Biochemist: Our target is a halobacterial toxin-antitoxin protein, annotated as a cytotoxic translational repressor, and our binder is a nanobody.

Target: MSEEWTWQLRAPAKRTYDDLDEHARSRITDKLDDIVTDRWRDPDDYLEPLTGAPHSKLRIGQFRLGAECDHDDQVLDIYTIERRGGAYKPGDD

Starting nanobody: QVQLQESGGGLVQAGGSLRLSCAASGNTSSIRLMGWYRQAPGKEREFVAGITRSRSTRYADSVKGRFTISRDNAKNTVYLQMNSLKPEDTAVYYCAVRALISGVNLGSYYYWGQGTQVTVSS

Here is the predicted structure of the unmutated complex.
Amino acid sequence: MSEEWTWQLRAPAKRTYDDLDEHARSRITDKLDDIVTDRWRDPDDYLEPLTGAPHSKLRIGQFRLGAECDHDDQVLDIYTIERRGGAYKPGDD
Amino acid sequence: QVQLQESGGGLVQAGGSLRLSCAASGNTSSIRLMGWYRQAPGKEREFVAGITRSRSTRYADSVKGRFTISRDNAKNTVYLQMNSLKPEDTAVYYCAVRALISGVNLGSYYYWGQGTQVTVSS
């Protein structure tokens, strides 16, 4: 079969995801589906590496996800889900 | 855990129409995304159209305006209405779904049908 990218919420992210309301859960899963099915861009293109962070960050609406791409298996791994603060901007401490 | 049964392929003259159907069975409550891909001989498989549970749709540029995807969530069935067919649409059309598999992790995985041939003659 032709191989497509997939995504996975690892246990920490899944625990946070399970506590979200249905709208928030659907926004996250819908966007992750969009990212891994985008034929024009590698999922890596959606990730923002941050200095000192253990994982890259991925923005979905009011959420910021800690994520990494596994290119060998073509999996977008999600390790954390955090709700963003209102005025947060890239580059803030 | 998800089985897909495609139907509706065949031979049609250019300018004609076909309607593809794909019924999903098994663990259908886990299905998030349903869609269609196609592969012509000697070419890579390409995205054709997709539809979410909330019926948001996406189309490849080459088919936009001619093809319409829809789904019946109660029947777990996705449809592709193909109008104004061109010889360039000739391909094997694959039904695909993305389903959530829950365990320690939550993952989204593709399941694929066997494909149905669409041949558009000039």

How does it sit?

Structural biologist: It has no reliable placement on the target. Every structure and binding outcome here is a prediction from a modelled interface, not a measurement. Residues are numbered sequentially along each chain, without an antibody scheme.

Biochemist: Are Gly103Asp and Leu106Phe, in the binder's CDR3, tolerated without loss of predicted affinity?

Structural biologist: No, predicted affinity is lost. They add a charge and an aromatic ring, but neither version settles on the target, so contacts cannot explain it. The start remains the working design.

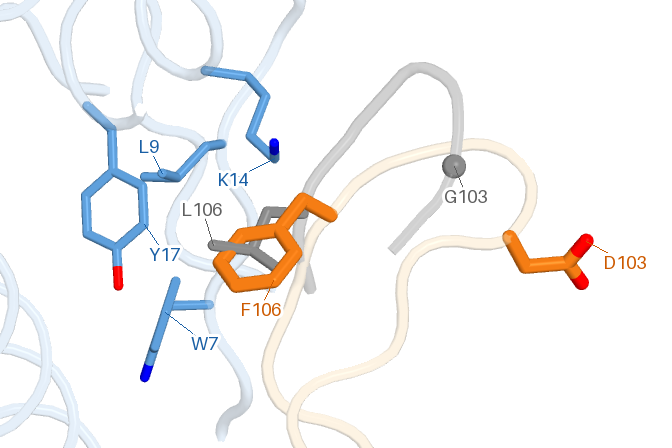
Gly103Asp and Leu106Phe with target Trp7, Leu9, Lys14 and Tyr17, showing old side chains in gray, new ones in orange and target residues in blue. Throughout, dashed lines are the polar contacts of just the one model drawn; some don't hold up in repeat predictions, and the text doesn't count them.

Biochemist: If we swap in Leu100Tyr and Asn105Phe, also in CDR3, does the binder hold on any differently?

Structural biologist: Yes, it is predicted to lose hold. With two more aromatic rings there is still no dependable pose to interpret, and both substitutions are dropped.

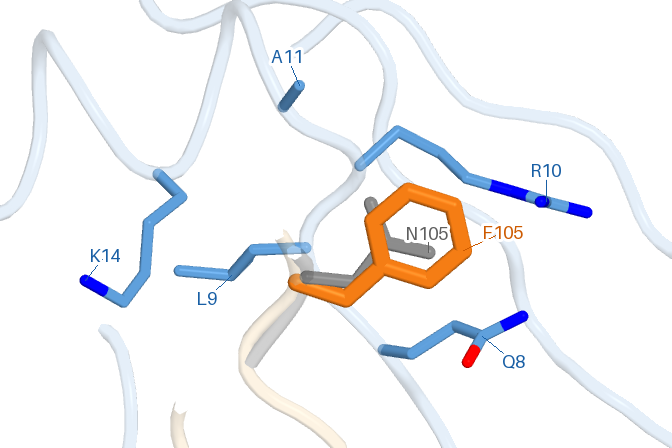
Asn105Phe with target Gln8, Leu9, Arg10, Ala11 and Lys14.

Biochemist: I need a binder at least as good as the working design. Does Ser108Thr in CDR3 clear that bar?

Structural biologist: Yes, it is predicted to surpass it, and is carried forward. The binder now has a defined pose, though Thr108 makes no consistent target contact. Threonine's branched side chain favors an extended backbone, so it may help by shaping the loop.

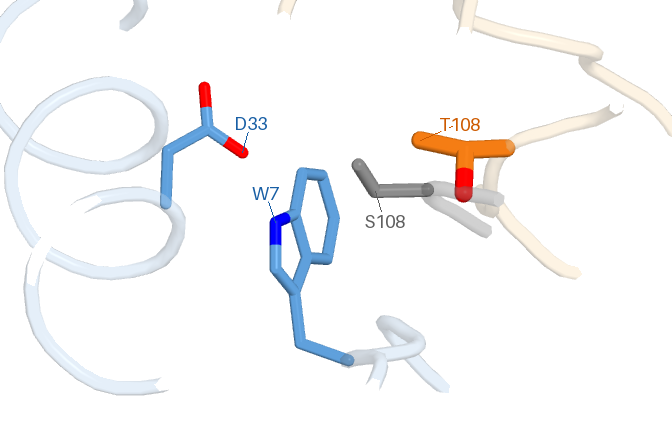
Ser108Thr with target Trp7 and Asp33.

Biochemist: Would Tyr59Trp in CDR2, with Gly107Ile in CDR3, be a gain or a loss?

Structural biologist: A predicted gain, and both are kept. Position 59 only grazes target Arg39 with either ring. Gly107 brushed target Trp7, whereas Ile107 rests against Gln8 in the same strand. The binder's Asn105 gives up its contacts with Gln8, and its Gly103 backbone gains a hydrogen bond to target Lys14. Isoleucine plausibly adds buried surface and stiffens the loop, but this round cannot separate the two substitutions.

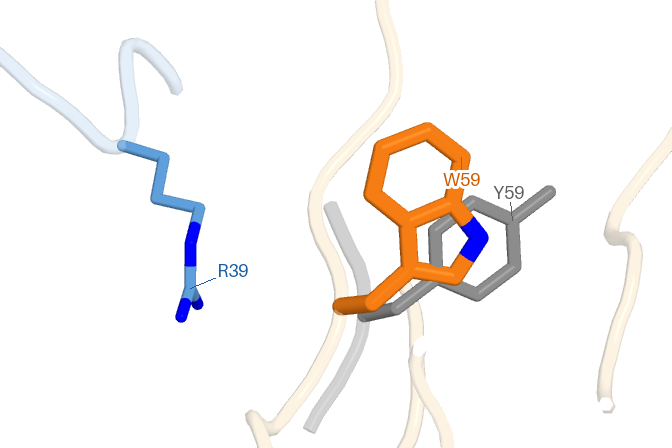
Tyr59Trp with target Arg39.

Biochemist: If we make Thr52Asp and Ser54Gly in CDR2, do we lose affinity?

Structural biologist: Yes, predicted affinity falls sharply, so the working design stands. Thr52 lay against target Asp33 and Thr37, and both original hydroxyls hydrogen-bonded to target Asp34. Neither replacement keeps a steady contact, and the binder's Ser56 also lets go of Asp34. New contacts elsewhere do not compensate. Removing hydrogen-bond donors while bringing a negative charge toward an acidic helix is the likely problem.

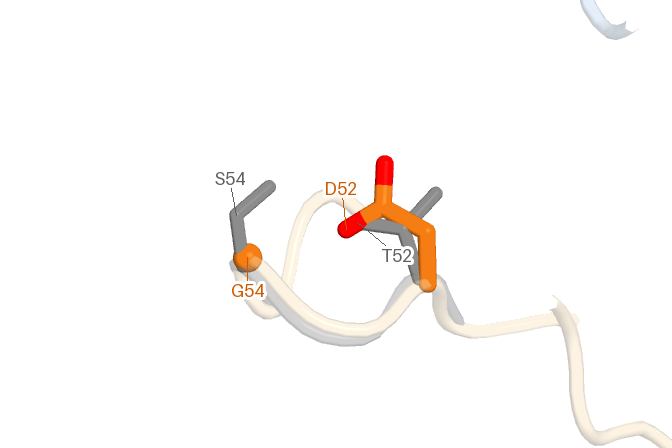
Thr52Asp and Ser54Gly, with the old binder laid onto the new pose and no target residue near enough to draw.

Biochemist: Do Asn105Tyr and Leu106Val in CDR3 improve complementarity?

Structural biologist: No, predicted binding worsens, and neither is kept. Asn105 lay against target Arg10 and hydrogen-bonded to the Ala11 backbone. Tyrosine spreads across Gln8 through Ala11 and bonds to Arg10 instead. Val106 retains leucine's target partners, Trp7, Leu9, Lys14 and Tyr17, and its backbone bond with Leu9, but the shorter side chain may fill that largely hydrophobic site less well. The binder's Ser102 also loses a hydrogen bond to Lys14.

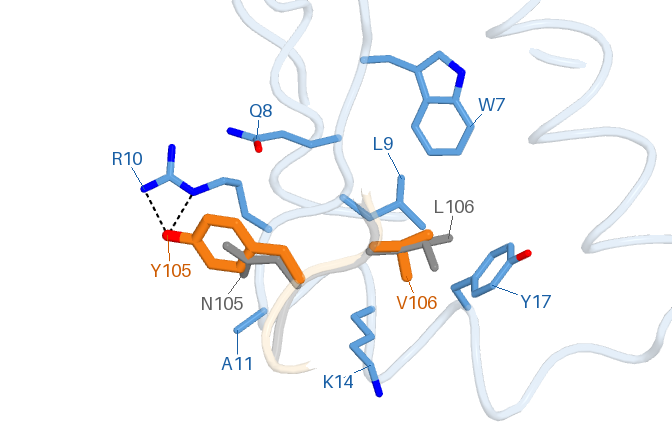
Asn105Tyr and Leu106Val with target Trp7 through Ala11, Lys14 and Tyr17.

Biochemist: Are Arg53Ser in CDR2 and Thr108Pro in CDR3 tolerated?

Structural biologist: No, the predicted loss of affinity is large, and both are discarded. Arg53 formed a salt bridge with target Asp30, which serine cannot replace. Pro108 presses on target Trp7, which threonine only skimmed, but it lacks the backbone NH used in strand pairing. The pose shifts, and the binder's Arg32 loses its bonds to target Thr29 and Asp33. Either substitution could be responsible.

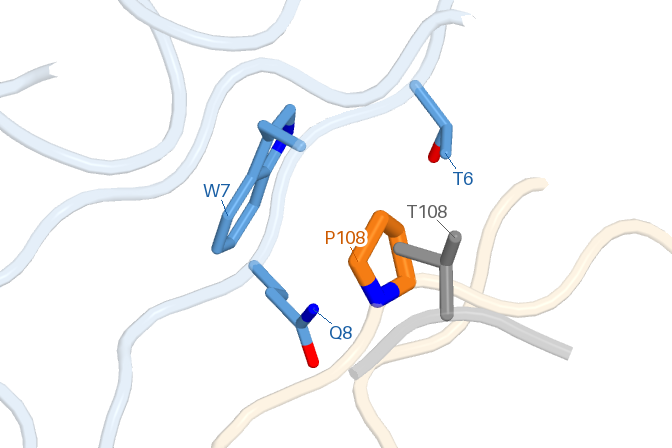
Thr108Pro with target Thr6, Trp7 and Gln8.

Biochemist: With Val104Tyr and Asn105Asp in CDR3, does the binder hold on differently?

Structural biologist: Yes, its modelled hold weakens, so we keep neither. Tyr104 lies against target Ala11, which valine scarcely reached. Asp105 preserves asparagine's contacts and adds a salt bridge with target Arg10. Those changes look favorable, so the contacts do not explain the loss.

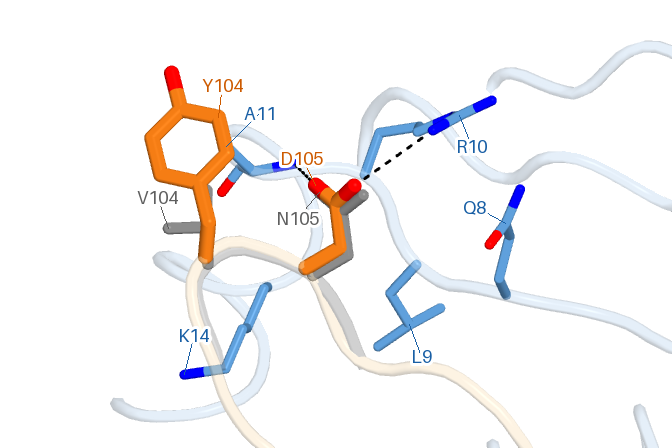
Val104Tyr and Asn105Asp with target Gln8 through Ala11 and Lys14.

Biochemist: Does a variant with Thr52Asp and Arg58Pro in CDR2 at least match the working design?

Structural biologist: No, it is predicted to fall short and is set aside. Asp52 again loses threonine's contacts with the target helix, and Pro58 loses arginine's contact with target Thr37. The pose moves, and the binder's Ser54 and Ser56 release target Asp34, although its Arg55 gains a salt bridge there. Both losing pairs with Asp52 fit charge repulsion, but neither tests it alone.

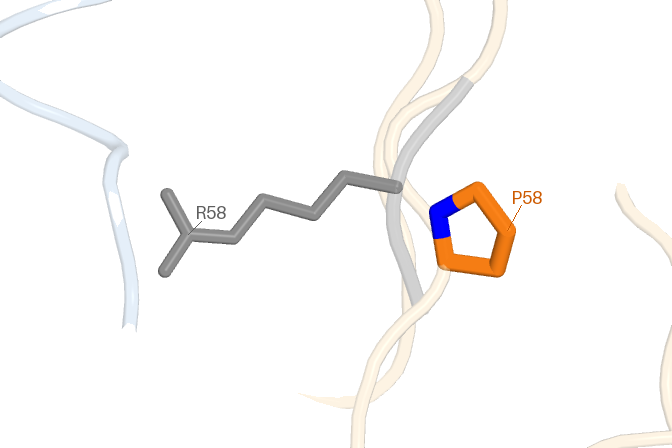
Arg58Pro, with the old binder laid onto the new pose and no target residue near enough to draw.

Biochemist: Would Arg32Asn in CDR1 and Val104Ile in CDR3 be a gain or a loss?

Structural biologist: A predicted loss, leaving the working design unchanged. Arg32 hydrogen-bonded to target Thr29 and formed salt bridges with Asp30 and Asp33. The shorter, neutral asparagine manages only a hydrogen bond to Asp33, and the binder's Thr52 also leaves the helix. Ile104, like valine, hardly meets target Ala11 and Lys14, so I suspect the missing arginine matters more.

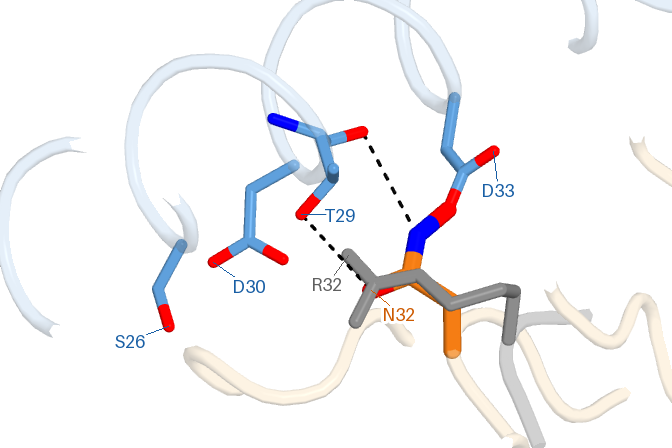
Arg32Asn with target Ser26, Thr29, Asp30 and Asp33.

Biochemist: If we restore two starting residues with Trp59Tyr and Thr108Ser, do we lose affinity?

Structural biologist: Yes, computed affinity falls, so Trp59 and Thr108 stay. Tyr59 loses the faint contact with target Arg39. Ser108 engages target Thr6 and Trp7 more than threonine did, including backbone hydrogen bonds, but the binder's Thr52 loses its helix contacts. A closer fit on the strand may come at the helix's expense.

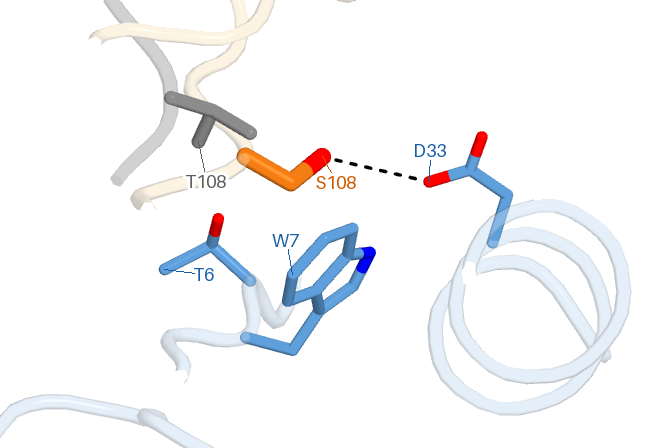
Thr108Ser with target Thr6, Trp7 and Asp33.

Biochemist: Do Arg53Ile in CDR2 and Leu106Asn in CDR3 improve complementarity?

Structural biologist: No, predicted binding is far worse, with no reliable pose left, and both are rejected. Isoleucine cannot reproduce Arg53's salt bridge to target Asp30, and a polar amide seems ill suited to Leu106's place among target Trp7, Leu9 and Tyr17. Two likely anchors go at once, so I cannot divide the blame.

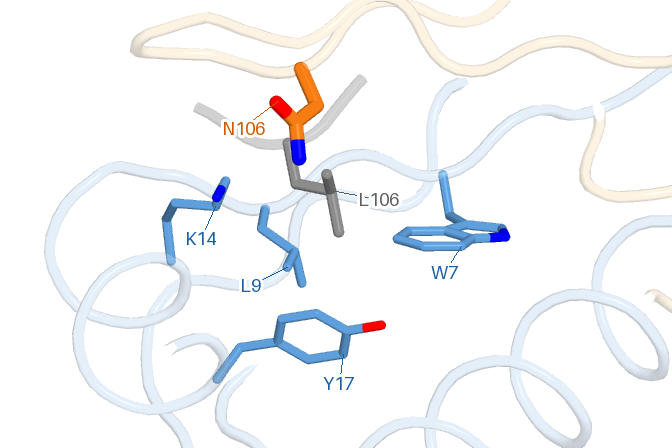
Leu106Asn with target Trp7, Leu9, Lys14 and Tyr17.

Biochemist: Are Leu33Ile in CDR1 and Arg98Tyr in CDR3 tolerated?

Structural biologist: Yes, and predicted affinity even improves, so both join the working design. Leu33 lay against target Asp33, while isoleucine just brushes Thr37. Arg98 contacted target Glu4, Trp5 and Thr6, with a salt bridge to Glu4. Tyr98 instead hydrogen-bonds to target Trp7 and Asp33 and sits against Asp33, Val36 and Thr37, linking strand and helix, which may explain the gain. As the pose shifts, the binder's Thr52 leaves the helix, while its framework residues Tyr37 and Phe47 meet target Glu4 and Arg39, respectively.

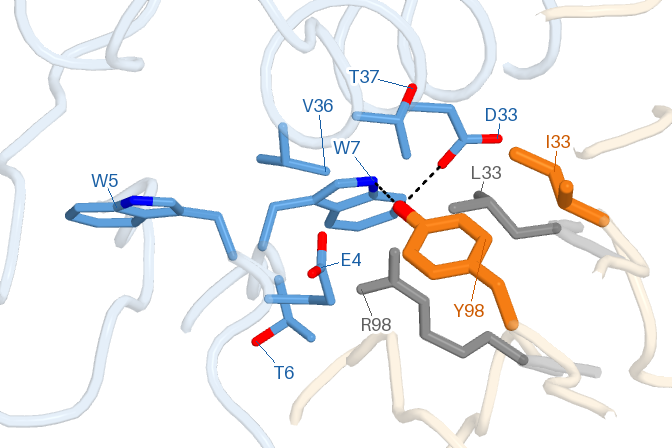
Leu33Ile and Arg98Tyr with target Glu4 through Trp7, Asp33, Val36 and Thr37.

Biochemist: If we swap in Val104Pro and Tyr109Lys in CDR3, does the hold change?

Structural biologist: Yes, it is predicted to hold on better, and both are adopted. Before and after, position 104 only grazes target Ala11 and Lys14, and position 109 only grazes Thr6. The binder's Asn105 even loses some packing against target Gln8. Proline might steady the loop, and lysine might suit the acidic target, but the contacts offer no explanation.

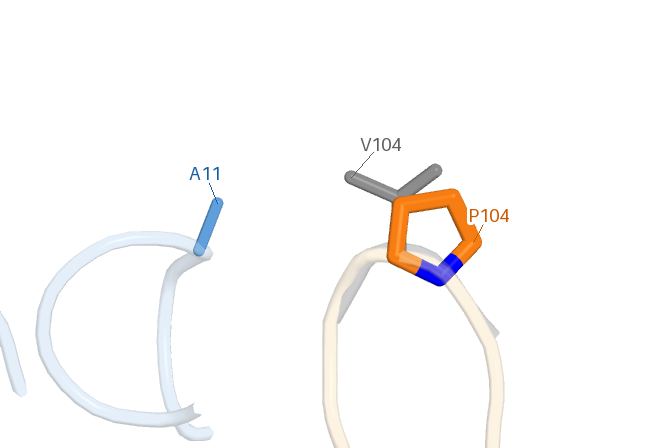
Val104Pro with target Ala11.

Biochemist: Does Arg58Pro alone, in CDR2, meet the bar of the working design?

Structural biologist: Yes, it is predicted to roughly match it, and without a gain Arg58 stays. Arginine hydrogen-bonds to target Thr37, including its backbone, whereas proline makes no lasting contact. Those bonds apparently contribute little. This also points toward Asp52 in the earlier pairing, though the design has changed since.

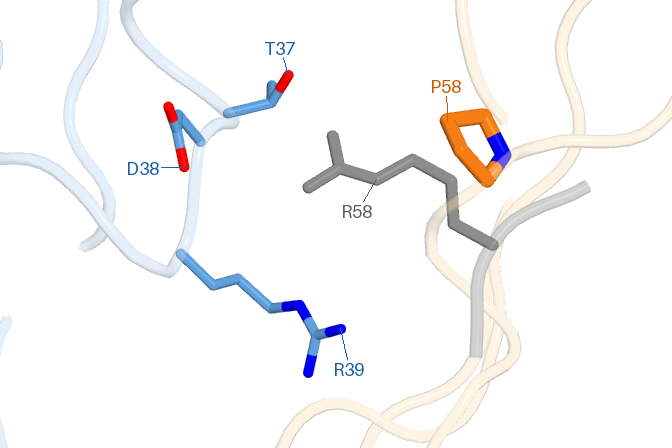
Arg58Pro with target Thr37, Asp38 and Arg39.

Biochemist: Would Tyr98His in CDR3 be a gain or a loss?

Structural biologist: A predicted loss, so tyrosine stays. Histidine only skims target Trp5 and Thr6, giving up the hydrogen bonds to Trp7 and Asp33 and the packing against Asp33 and Val36. New helix contacts from the binder's Ile33 and Arg58 do not make up for it. This single substitution suggests that tyrosine's reach and hydroxyl matter.

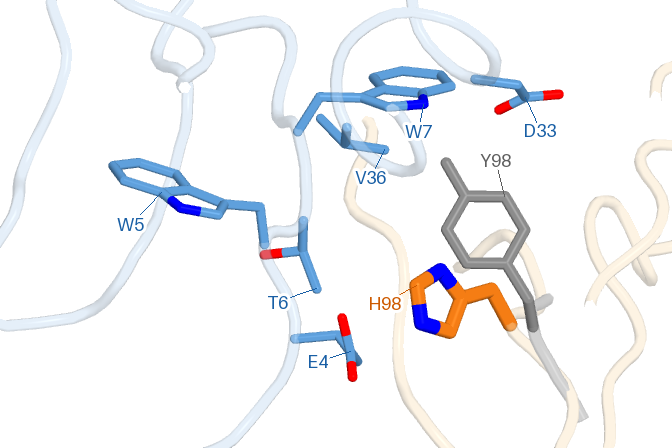
Tyr98His with target Glu4 through Trp7, Asp33 and Val36.

Biochemist: Which design comes out best overall?

Structural biologist: The one carrying Leu33Ile, Tyr59Trp, Arg98Tyr, Val104Pro, Gly107Ile, Ser108Thr and Tyr109Lys. It is predicted to bind far better than the start, with a confidently modelled interface.

Final nanobody: QVQLQESGGGLVQAGGSLRLSCAASGNTSSIRIMGWYRQAPGKEREFVAGITRSRSTRWADSVKGRFTISRDNAKNTVYLQMNSLKPEDTAVYYCAVYALISGPNLITKYYWGQGTQVTVSS

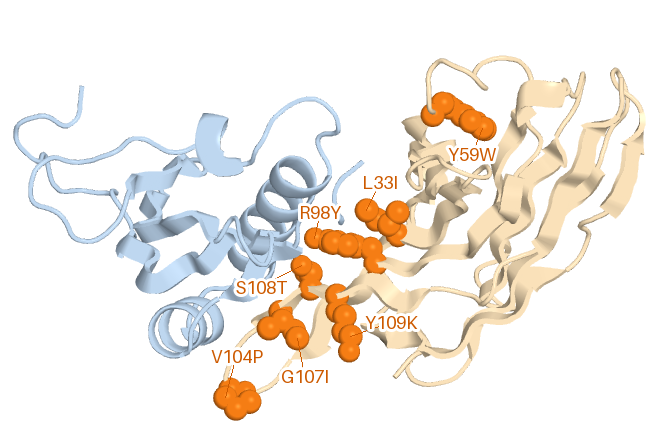
The whole final complex, with the target pale blue, the binder pale orange and side chains that differ from the start as orange spheres.

Biochemist: So what does this target want from a binder?

Structural biologist: The predictions favor a CDR3 that runs along the target's strand, with the backbones of binder Leu106 and Thr108 paired to target Leu9 and Trp7. Position 106 appears to want a hydrophobic side chain of leucine's size. Around it, Asn105 supplies an amide near target Gln8 and Ala11, Ile107 covers Gln8, and Leu100 rests on Trp7.

On the acidic helix, they favor a long positive side chain at binder position 32, reaching target Asp30 and Asp33, and tyrosine at 98 to bridge helix and strand. The binder's Tyr37, Glu44 and Tyr110 extend the interface over the target's N-terminal stretch, and its Phe47 meets target Arg39. Arg58's contacts look dispensable.

The predictions argue against histidine at binder position 98. Less firmly, because these substitutions came in pairs, they disfavor aspartate at 52, removing arginine at 32 or 53, replacing Asn105, a smaller or polar residue at 106, and proline at 108. Extra contacts alone are a poor guide, since several variants gain them and are still predicted to bind worse.